Target, a DUF5655 domain-containing protein: MERAKVLSDIAVKVWEAPKLEKEVLDLYRPNSKGKANYTIDDYPFLSPKSSSYVKEIRKLFDALRKEVLAIDEVVVEEHLKRYIAFKAETNFVDVVPQSKRLRLSLNMPFTEIHDPKEMCEDVSNVGRWGNGDVEIGFSDIKELPYIMNLIRQSFERQMTNEDEE

Starting nanobody: QVQLQESGGGLVQAGGSLRLSCAASGSISRNSWFTWYRQAPGKQREWVATMKNNGSTEYASSVEGRFTLSRDNAKNTVYLQMNSLKPEDTAVYYCNLDGLRGDYWGQGTQVTVSS

Modelled complex:
């Protein structure tokens, strides 16, 4: 019963998502007087104030955020027009909230990632948002430990990968 | 680009069965979910059933036990087996493929259940 109700609520939001997603993207335009000042509340699927709010996706993001920030004290969170970046030298993981999942982009070559469960997709020919050639869908909290292993690979590559002179 | 084609709709008497097909052409993300929606005249489009990327299935309470999703990976096709059909199942049925880079919709197939 509760599962069917939750799916019904999600389906209603999914039905409206293409339309609402477009309207929300138009609202994210940067301020012309200076740098954009985005916060977590500017992402409609993450904000309780939004009519497009998805509580389950916000819970996934909060859990992910906690783990990513805990990787190293140098890690900072940046809110951009279309995505949330976690940065050290530059972005090592970018997060695009969606109604059914968090889309993650890792800033590393697809050929270098160790992914025995084959959750990653090679997007080297289609990447448009964020940095890197690796994309993953995160939709189930049970996936978090494995997802974090993939994210740590991107972080460690950025921090230590100086192989050639 | 992905294109979706629904088929298998038609006219059936109450208590009958139909099998809808949603065939996808093109490259499909492994993170994609297949969902069936339906829309009766004058009503909002409603969720019917979803097959997640891991193969798990979920159904609206109004169809659970009567409708079954299945997949043929070789044909890139998802099926909705509809049994014990009722007049209230009359609608246009739409297939949706929702992936990491957006979603795709078919044109719909009409299902009419006569009493």
């Amino acid at each position: 019963m509760e599962r069917a109700k939750v799916l019904s609520d999600i389906a209603v939001k999914v039905w409206e998502a293409p339309k609402l997603e477009k309207e929300v993207l138009d609202l994210y335009r940067p301020n012309s007087k200076g740098k954009a000042n985005y916060t977590i509340d500017d992402y409609p699927f993450l904000s309780p104030k939004s009519s497009s709010y998805v509580k389950e996706i916000r819970k996934l993001f909060d859990a992910l955020r906690k783990e990513v920030l805990a990787i190293d004290e140098v890690v900072v969170e940046e809110h951009l027009k279309r995505y949330i970046a976690f940065k050290a030298e530059t972005n090592f993981v970018d997060v695009v909230p969606q109604s059914k999942r968090l889309r993650l982009s890792l800033n590393m070559p697809f050929t270098e990632i160790h992914d025995p469960k084959e959750m990653c997709e090679d997007v080297s020919n289609v990447g448009r948002w964020g940095n890197g050639d690796v994309e993953i869908g995160f939709s189930d909290i049970k996936e978090l430990p494995y997802i974090m292993n993939l994210i740590r690979q991107s972080f460690e590559r950025q921090m230590t990968n100086e192989d050639e002179e | 680009q992905v294109q979706l084609q629904e088929s298998g709709g038609g006219l059936v008497q109450a208590g009958g069965s139909l099998r809808l097909s949603c065939a996808a052409s093109g490259s499909i993300s492994r993170n994609s979910w297949f969902t069936w929606y339906r829309q009766a005249p004058g009503k909002q489009r409603e969720w019917v059933a979803t097959m997640k990327n891991n193969g798990s299935t979920e159904y609206a309470s109004s169809v659970e036990g009567r409708f079954t999703l299945s997949r043929d990976n070789a044909k890139n096709t998802v099926y909705l087996q509809m049994n014990s059909l009722k007049p209230e199942d009359t609608a246009v049925y739409y297939c949706n493929l929702d992936g990491l880079r957006g979603d795709y919709w078919g044109q719909g197939t009409q299902v009419t259940v006569s009493s």

The nanobody's CDR1 and CDR3 meet target strand residues R103 and E135 to G137, together with loop residues including K100, R101, E118 and E121. Its framework and CDR2 lie against helical R3, L7 and A11 and nearby W15. Numbering is sequential along each chain rather than by an antibody convention, and all mutations are in the binder. Every structure and binding effect described here is computed, not measured.

## Candidate 1: W33D

W33D replaces a CDR1 tryptophan that rests against target K100. The predicted verdict is strongly detrimental. No reliable pose emerges, and the starting design remains the current lead. Although aspartate could pair with lysine, the result suggests that nonpolar contact with the lysine's hydrocarbon stem matters more here.

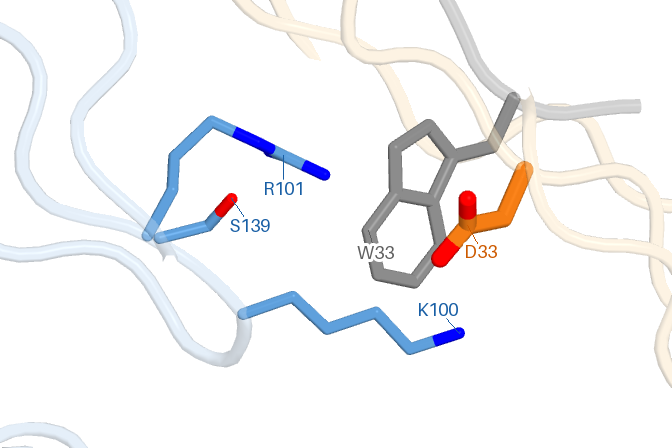
W33D near target K100, R101 and S139, with the old side chain gray, the new one orange and target residues blue. In every panel, a dashed line is a polar contact in that particular model; the description keeps to bonds found in a majority of the models.

## Candidate 2: E58Q

E58Q neutralizes a CDR2 glutamate that forms a salt bridge with target R3 and touches L7. Predicted binding is essentially unchanged, and the lead stays. Glutamine makes no persistent target contact, so the salt bridge appears to contribute little on balance.

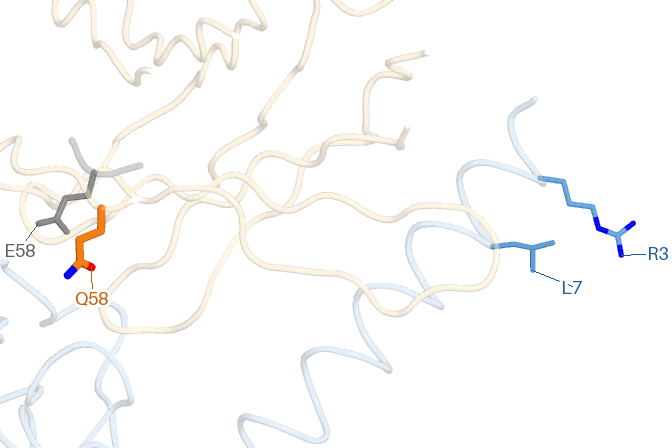
E58Q beside target R3 and L7.

## Candidate 3: R101F

Binder R101, in CDR3, pairs with target E135 and lies against V126, close to the like charge of R103. For R101F, the computed call is worse, and the mutation is dropped. The pose is uncertain. A ring might suit V126, but it cannot replace the salt bridge, which probably outweighs any repulsion from R103.

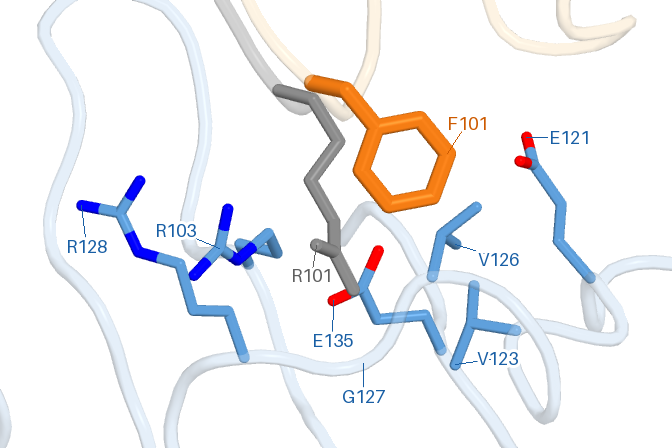
R101F laid onto the earlier pose, near target R103, V126 and E135.

## Candidate 4: N31P

CDR1 residue N31 hydrogen-bonds to target E121 through both backbone and side chain, and also bonds to the backbone of G137. With N31P in place, predicted binding falls sharply, so the lead is unchanged. No dependable pose is found. Proline lacks both a side-chain amide and a backbone NH, and likely dismantles this polar network.

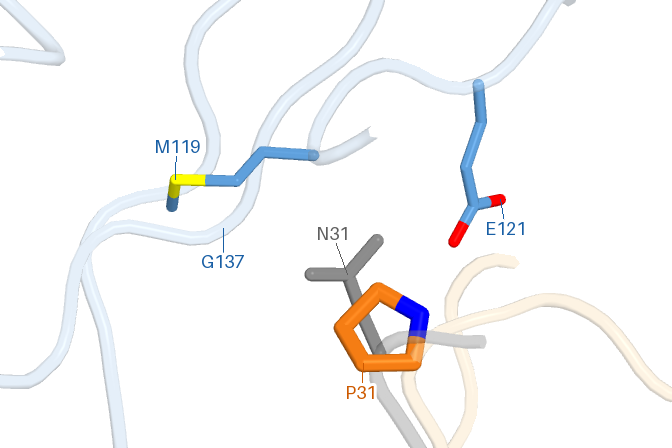
N31P laid onto the earlier pose, near target M119, E121 and G137.

## Candidate 5: R30Q

R30Q removes a CDR1 salt bridge to target E118, at a residue that also touches E121 and bonds to it through the backbone. The model shows steady binding, and the mutation is not adopted. Glutamine keeps the E121 contacts and bonds to the backbones of target E118 and M119, while binder W105 loses target W15. The new bonds may offset the losses, suggesting that positive charge is dispensable here.

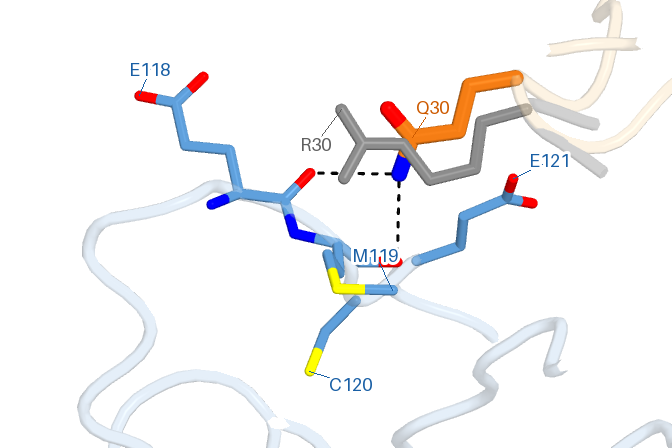
R30Q near target E118, M119 and E121, with the old binder laid onto the new pose.

## Candidate 6: R101A

R101A truncates the binder arginine that reaches target V126 and E135. It renders the binder less sticky in the prediction and is set aside. Again the pose is unresolved. Since neither a large nor a small nonpolar residue substitutes, arginine's charge and reach are probably what this position needs.

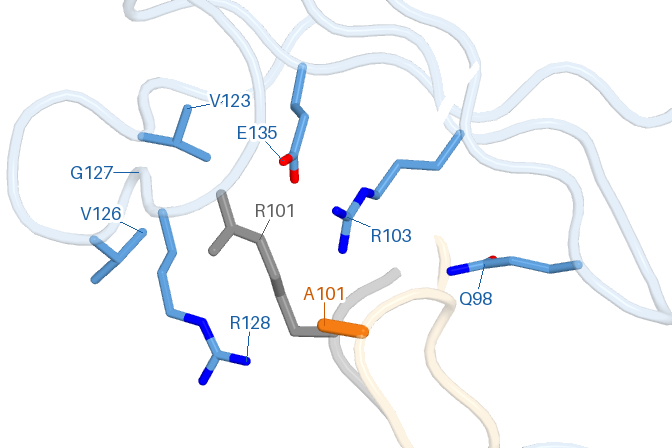
R101A laid onto the earlier pose, near target R103, V126 and E135.

## Candidate 7: W33F

W33F puts a smaller aromatic ring where tryptophan meets target K100. The predicted verdict is beneficial, and this becomes the current lead. Phenylalanine retains K100 and adds target S139. The pose shifts: binder N54 gains a hydrogen bond to target D140, binder R30 and N31 lose their backbone bonds to E121, and binder R45 leaves W15. A more compact nonpolar group may let the surfaces settle together better.

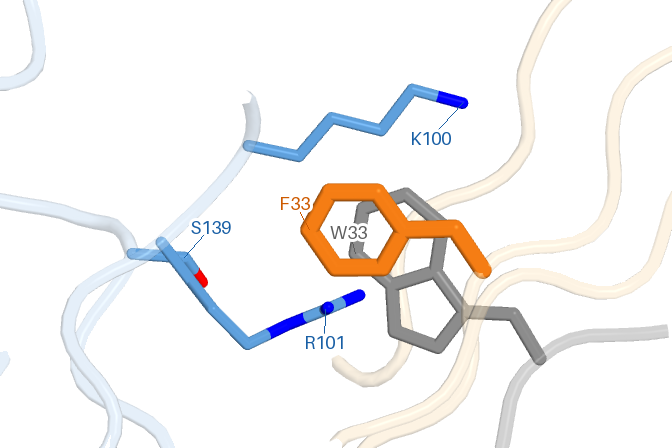
W33F beside target K100, R101 and S139.

## Candidate 8: S29L+R30Q+F33A

In CDR1, S29 hydrogen-bonds to target E121, R30 engages E118 and M119, and F33 rests on K100 and S139. S29L+R30Q+F33A is predicted to hurt binding severely and is discarded. No credible pose results. R30Q was tolerated in the starting design, which casts suspicion on the lost serine hydroxyl or phenyl ring, but neither change is isolated.

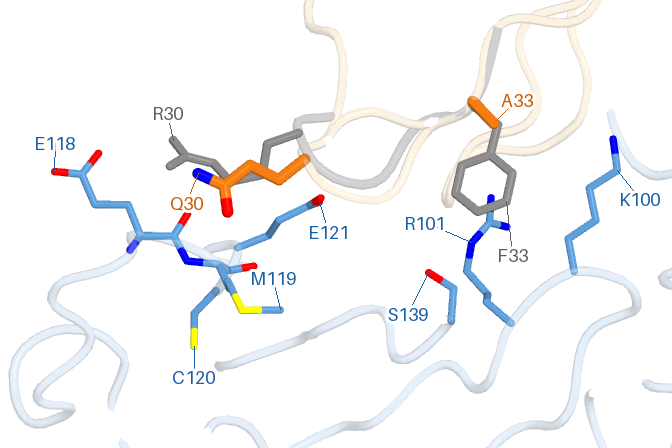
R30Q and F33A laid onto the earlier pose, near target K100, E118, E121 and S139.

## Candidate 9: N54T

N54T alters the CDR2 asparagine that hydrogen-bonds to target D140. The computed call is better, and the candidate takes the lead. Threonine instead lies against target E143. As the pose shifts, binder N31 reaches target I136 and binder L100 reaches E135, while binder D98 loses its packing against K100. The benefit may come from this resettling as much as from threonine itself.

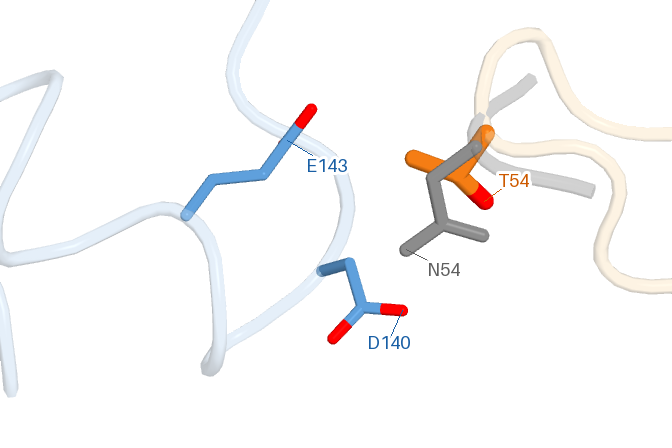
N54T beside target D140 and E143.

## Candidate 10: R30L+F34V+N53P

In the current lead, R30 touches target E118 and M119, F34 has no lasting target contact, and CDR2 residue N53 hydrogen-bonds to target S139. With R30L+F34V+N53P in place, predicted binding rises, and all three are carried forward. Leucine sits against M119, valine makes no stable contact, and proline only grazes S139 and E143. Binder T54 now touches target D140, and D98 regains its K100 packing. Leucine is a natural partner for methionine, and proline may stiffen CDR2, but no single mutation can be credited.

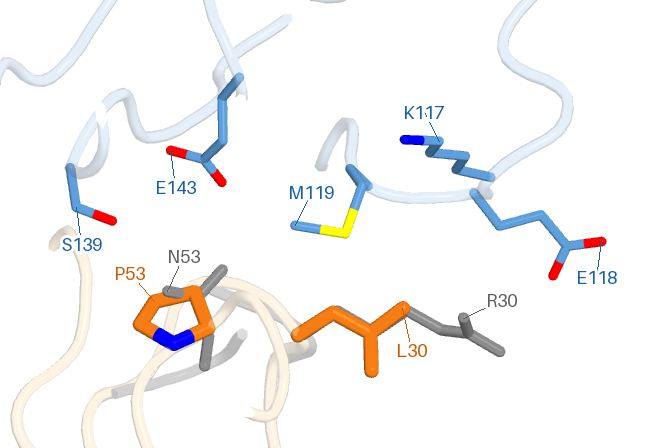
R30L and N53P near target E118, M119, S139 and E143.

## Candidate 11: L100H

Binder L100, in CDR3, nestles among target R103, E121, E135 and I136, with backbone bonds to Q98 and R103. Introducing L100H gives much looser predicted binding, and leucine is kept. The variant has no well-defined pose. Despite its charged neighbors, this spot probably offers mostly side-chain stems and isoleucine, which suit leucine better than a flat, polar ring.

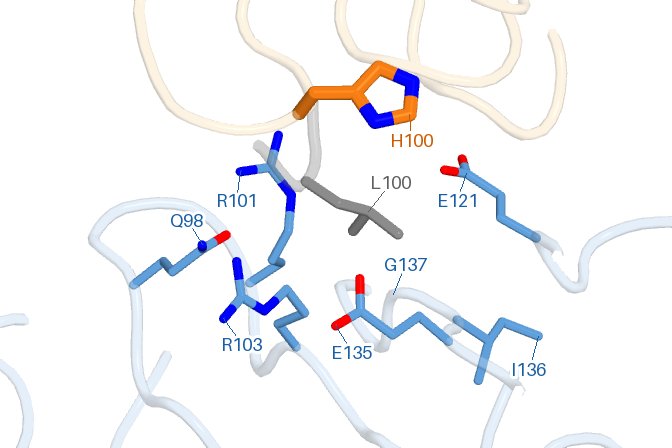
L100H laid onto the earlier pose, among target R103, E121, E135 and I136.

## Candidate 12: N31Y

Binder N31 now hydrogen-bonds to target E121 and the backbones of M119 and G137, and touches I136. N31Y renders the binder far less sticky in the model and is not retained. No trustworthy pose is obtained. Tyrosine is probably too bulky and, like proline, cannot reproduce the amide's closely spaced hydrogen bonds.

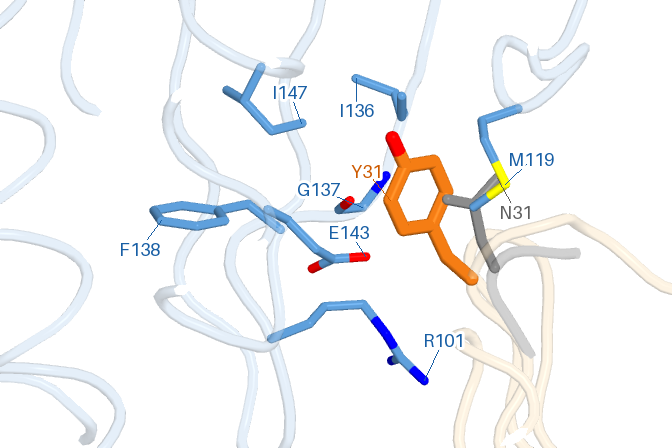
N31Y laid onto the earlier pose, near target M119, I136 and G137.

## Candidate 13: P53F+D98Y+R101G

Binder P53 brushes target S139 and E143, while CDR3 residue D98 forms salt bridges with target K100 and R101. Binder R101 engages target E135, V126 and the G127 backbone. For P53F+D98Y+R101G, the predicted verdict is highly detrimental, and the lead stands. The pose is indeterminate. Losing both CDR3 charges is a plausible cause, consistent with the earlier R101 variants, though the individual effects cannot be separated.

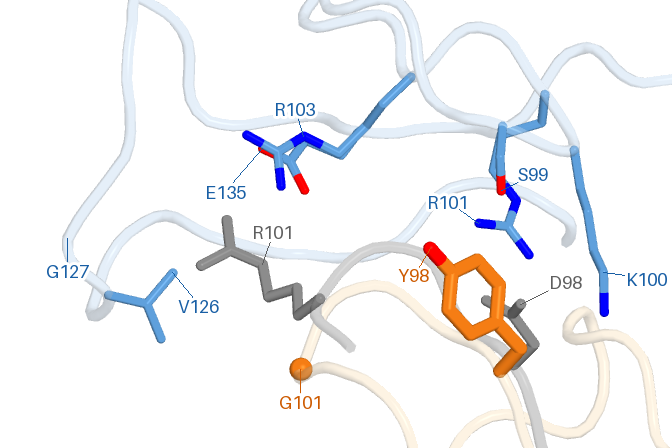
D98Y and R101G laid onto the earlier pose, near target K100, R101 and E135.

## Candidate 14: L30Q+D98Q+G99W

Binder L30 touches target M119, D98 pairs with target K100 and R101, and G99 bonds through its backbone to that same arginine. L30Q+D98Q+G99W is expected to weaken binding greatly and is dropped. No convincing pose forms. Glutamine was tolerated at position 30 earlier, so neutralizing D98 or crowding the glycine position seems the likelier cause, although neither is tested alone.

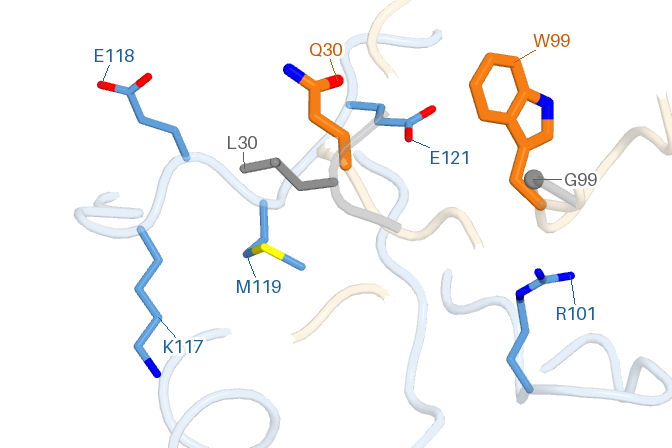
L30Q and G99W laid onto the earlier pose, near target R101, M119 and E121.

## Candidate 15: F33I

F33I exchanges the ring resting on target K100 and S139 for a branched aliphatic side chain. The computed call is better, making this the current lead. Isoleucine lies against target K100 and R101. The pose shifts so that binder R45 regains target W15, and binder K52 forms a salt bridge with E56 and a hydrogen bond to the S139 backbone. Position 33 apparently needs nonpolar bulk against these long basic residues, but not aromaticity.

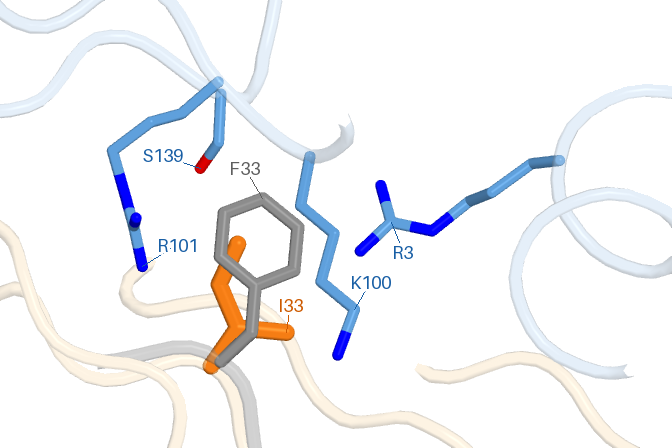
F33I near target K100, R101 and S139, with the old binder laid onto the new pose.

## The resulting design

Candidate 15 is the best overall, carrying R30L+W33I+F34V+N53P+N54T relative to the start. Its predicted binding is far better, and its interface is modelled with confidence.

Final sequence: QVQLQESGGGLVQAGGSLRLSCAASGSISLNSIVTWYRQAPGKQREWVATMKPTGSTEYASSVEGRFTLSRDNAKNTVYLQMNSLKPEDTAVYYCNLDGLRGDYWGQGTQVTVSS

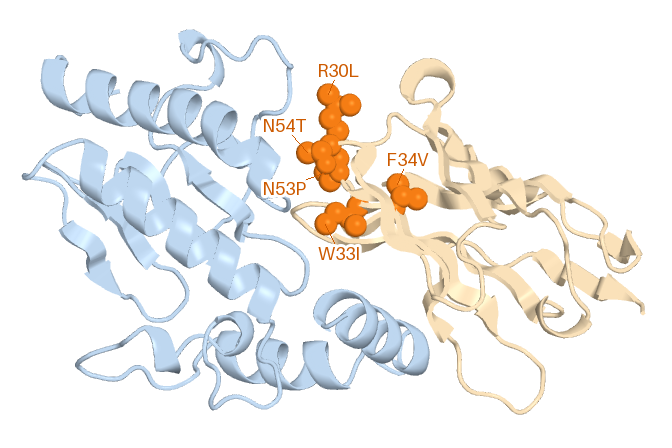
The final complex, with the target pale blue, the binder pale orange and side chains that differ from the start as orange spheres.

## What the target wants

The predictions favor a CDR3 that matches the target's charges. Binder D98 faces target K100 and R101, and binder R101 reaches E135. Between them, G99 and L100 supply backbone hydrogen bonds, with leucine also packing against target I136 and its neighbors. The evidence for D98 and G99 comes only from combined mutations.

In CDR1, the predictions favor a small amide at position 31, bonded to target E121 and nearby backbone, and a medium-sized nonpolar residue at position 33, with isoleucine the best tried. CDR2 adds support through K52 and T54 near target E56, D140 and E143, while framework residues cover the helix from A4 to V12 and nearby W15. The charges at binder positions 30 and 58 appear optional.

The changes to avoid, on these predictions, are aspartate at binder position 33, proline or tyrosine at 31, histidine at 100, nonpolar replacements at 101, and combinations that remove the charge at 98.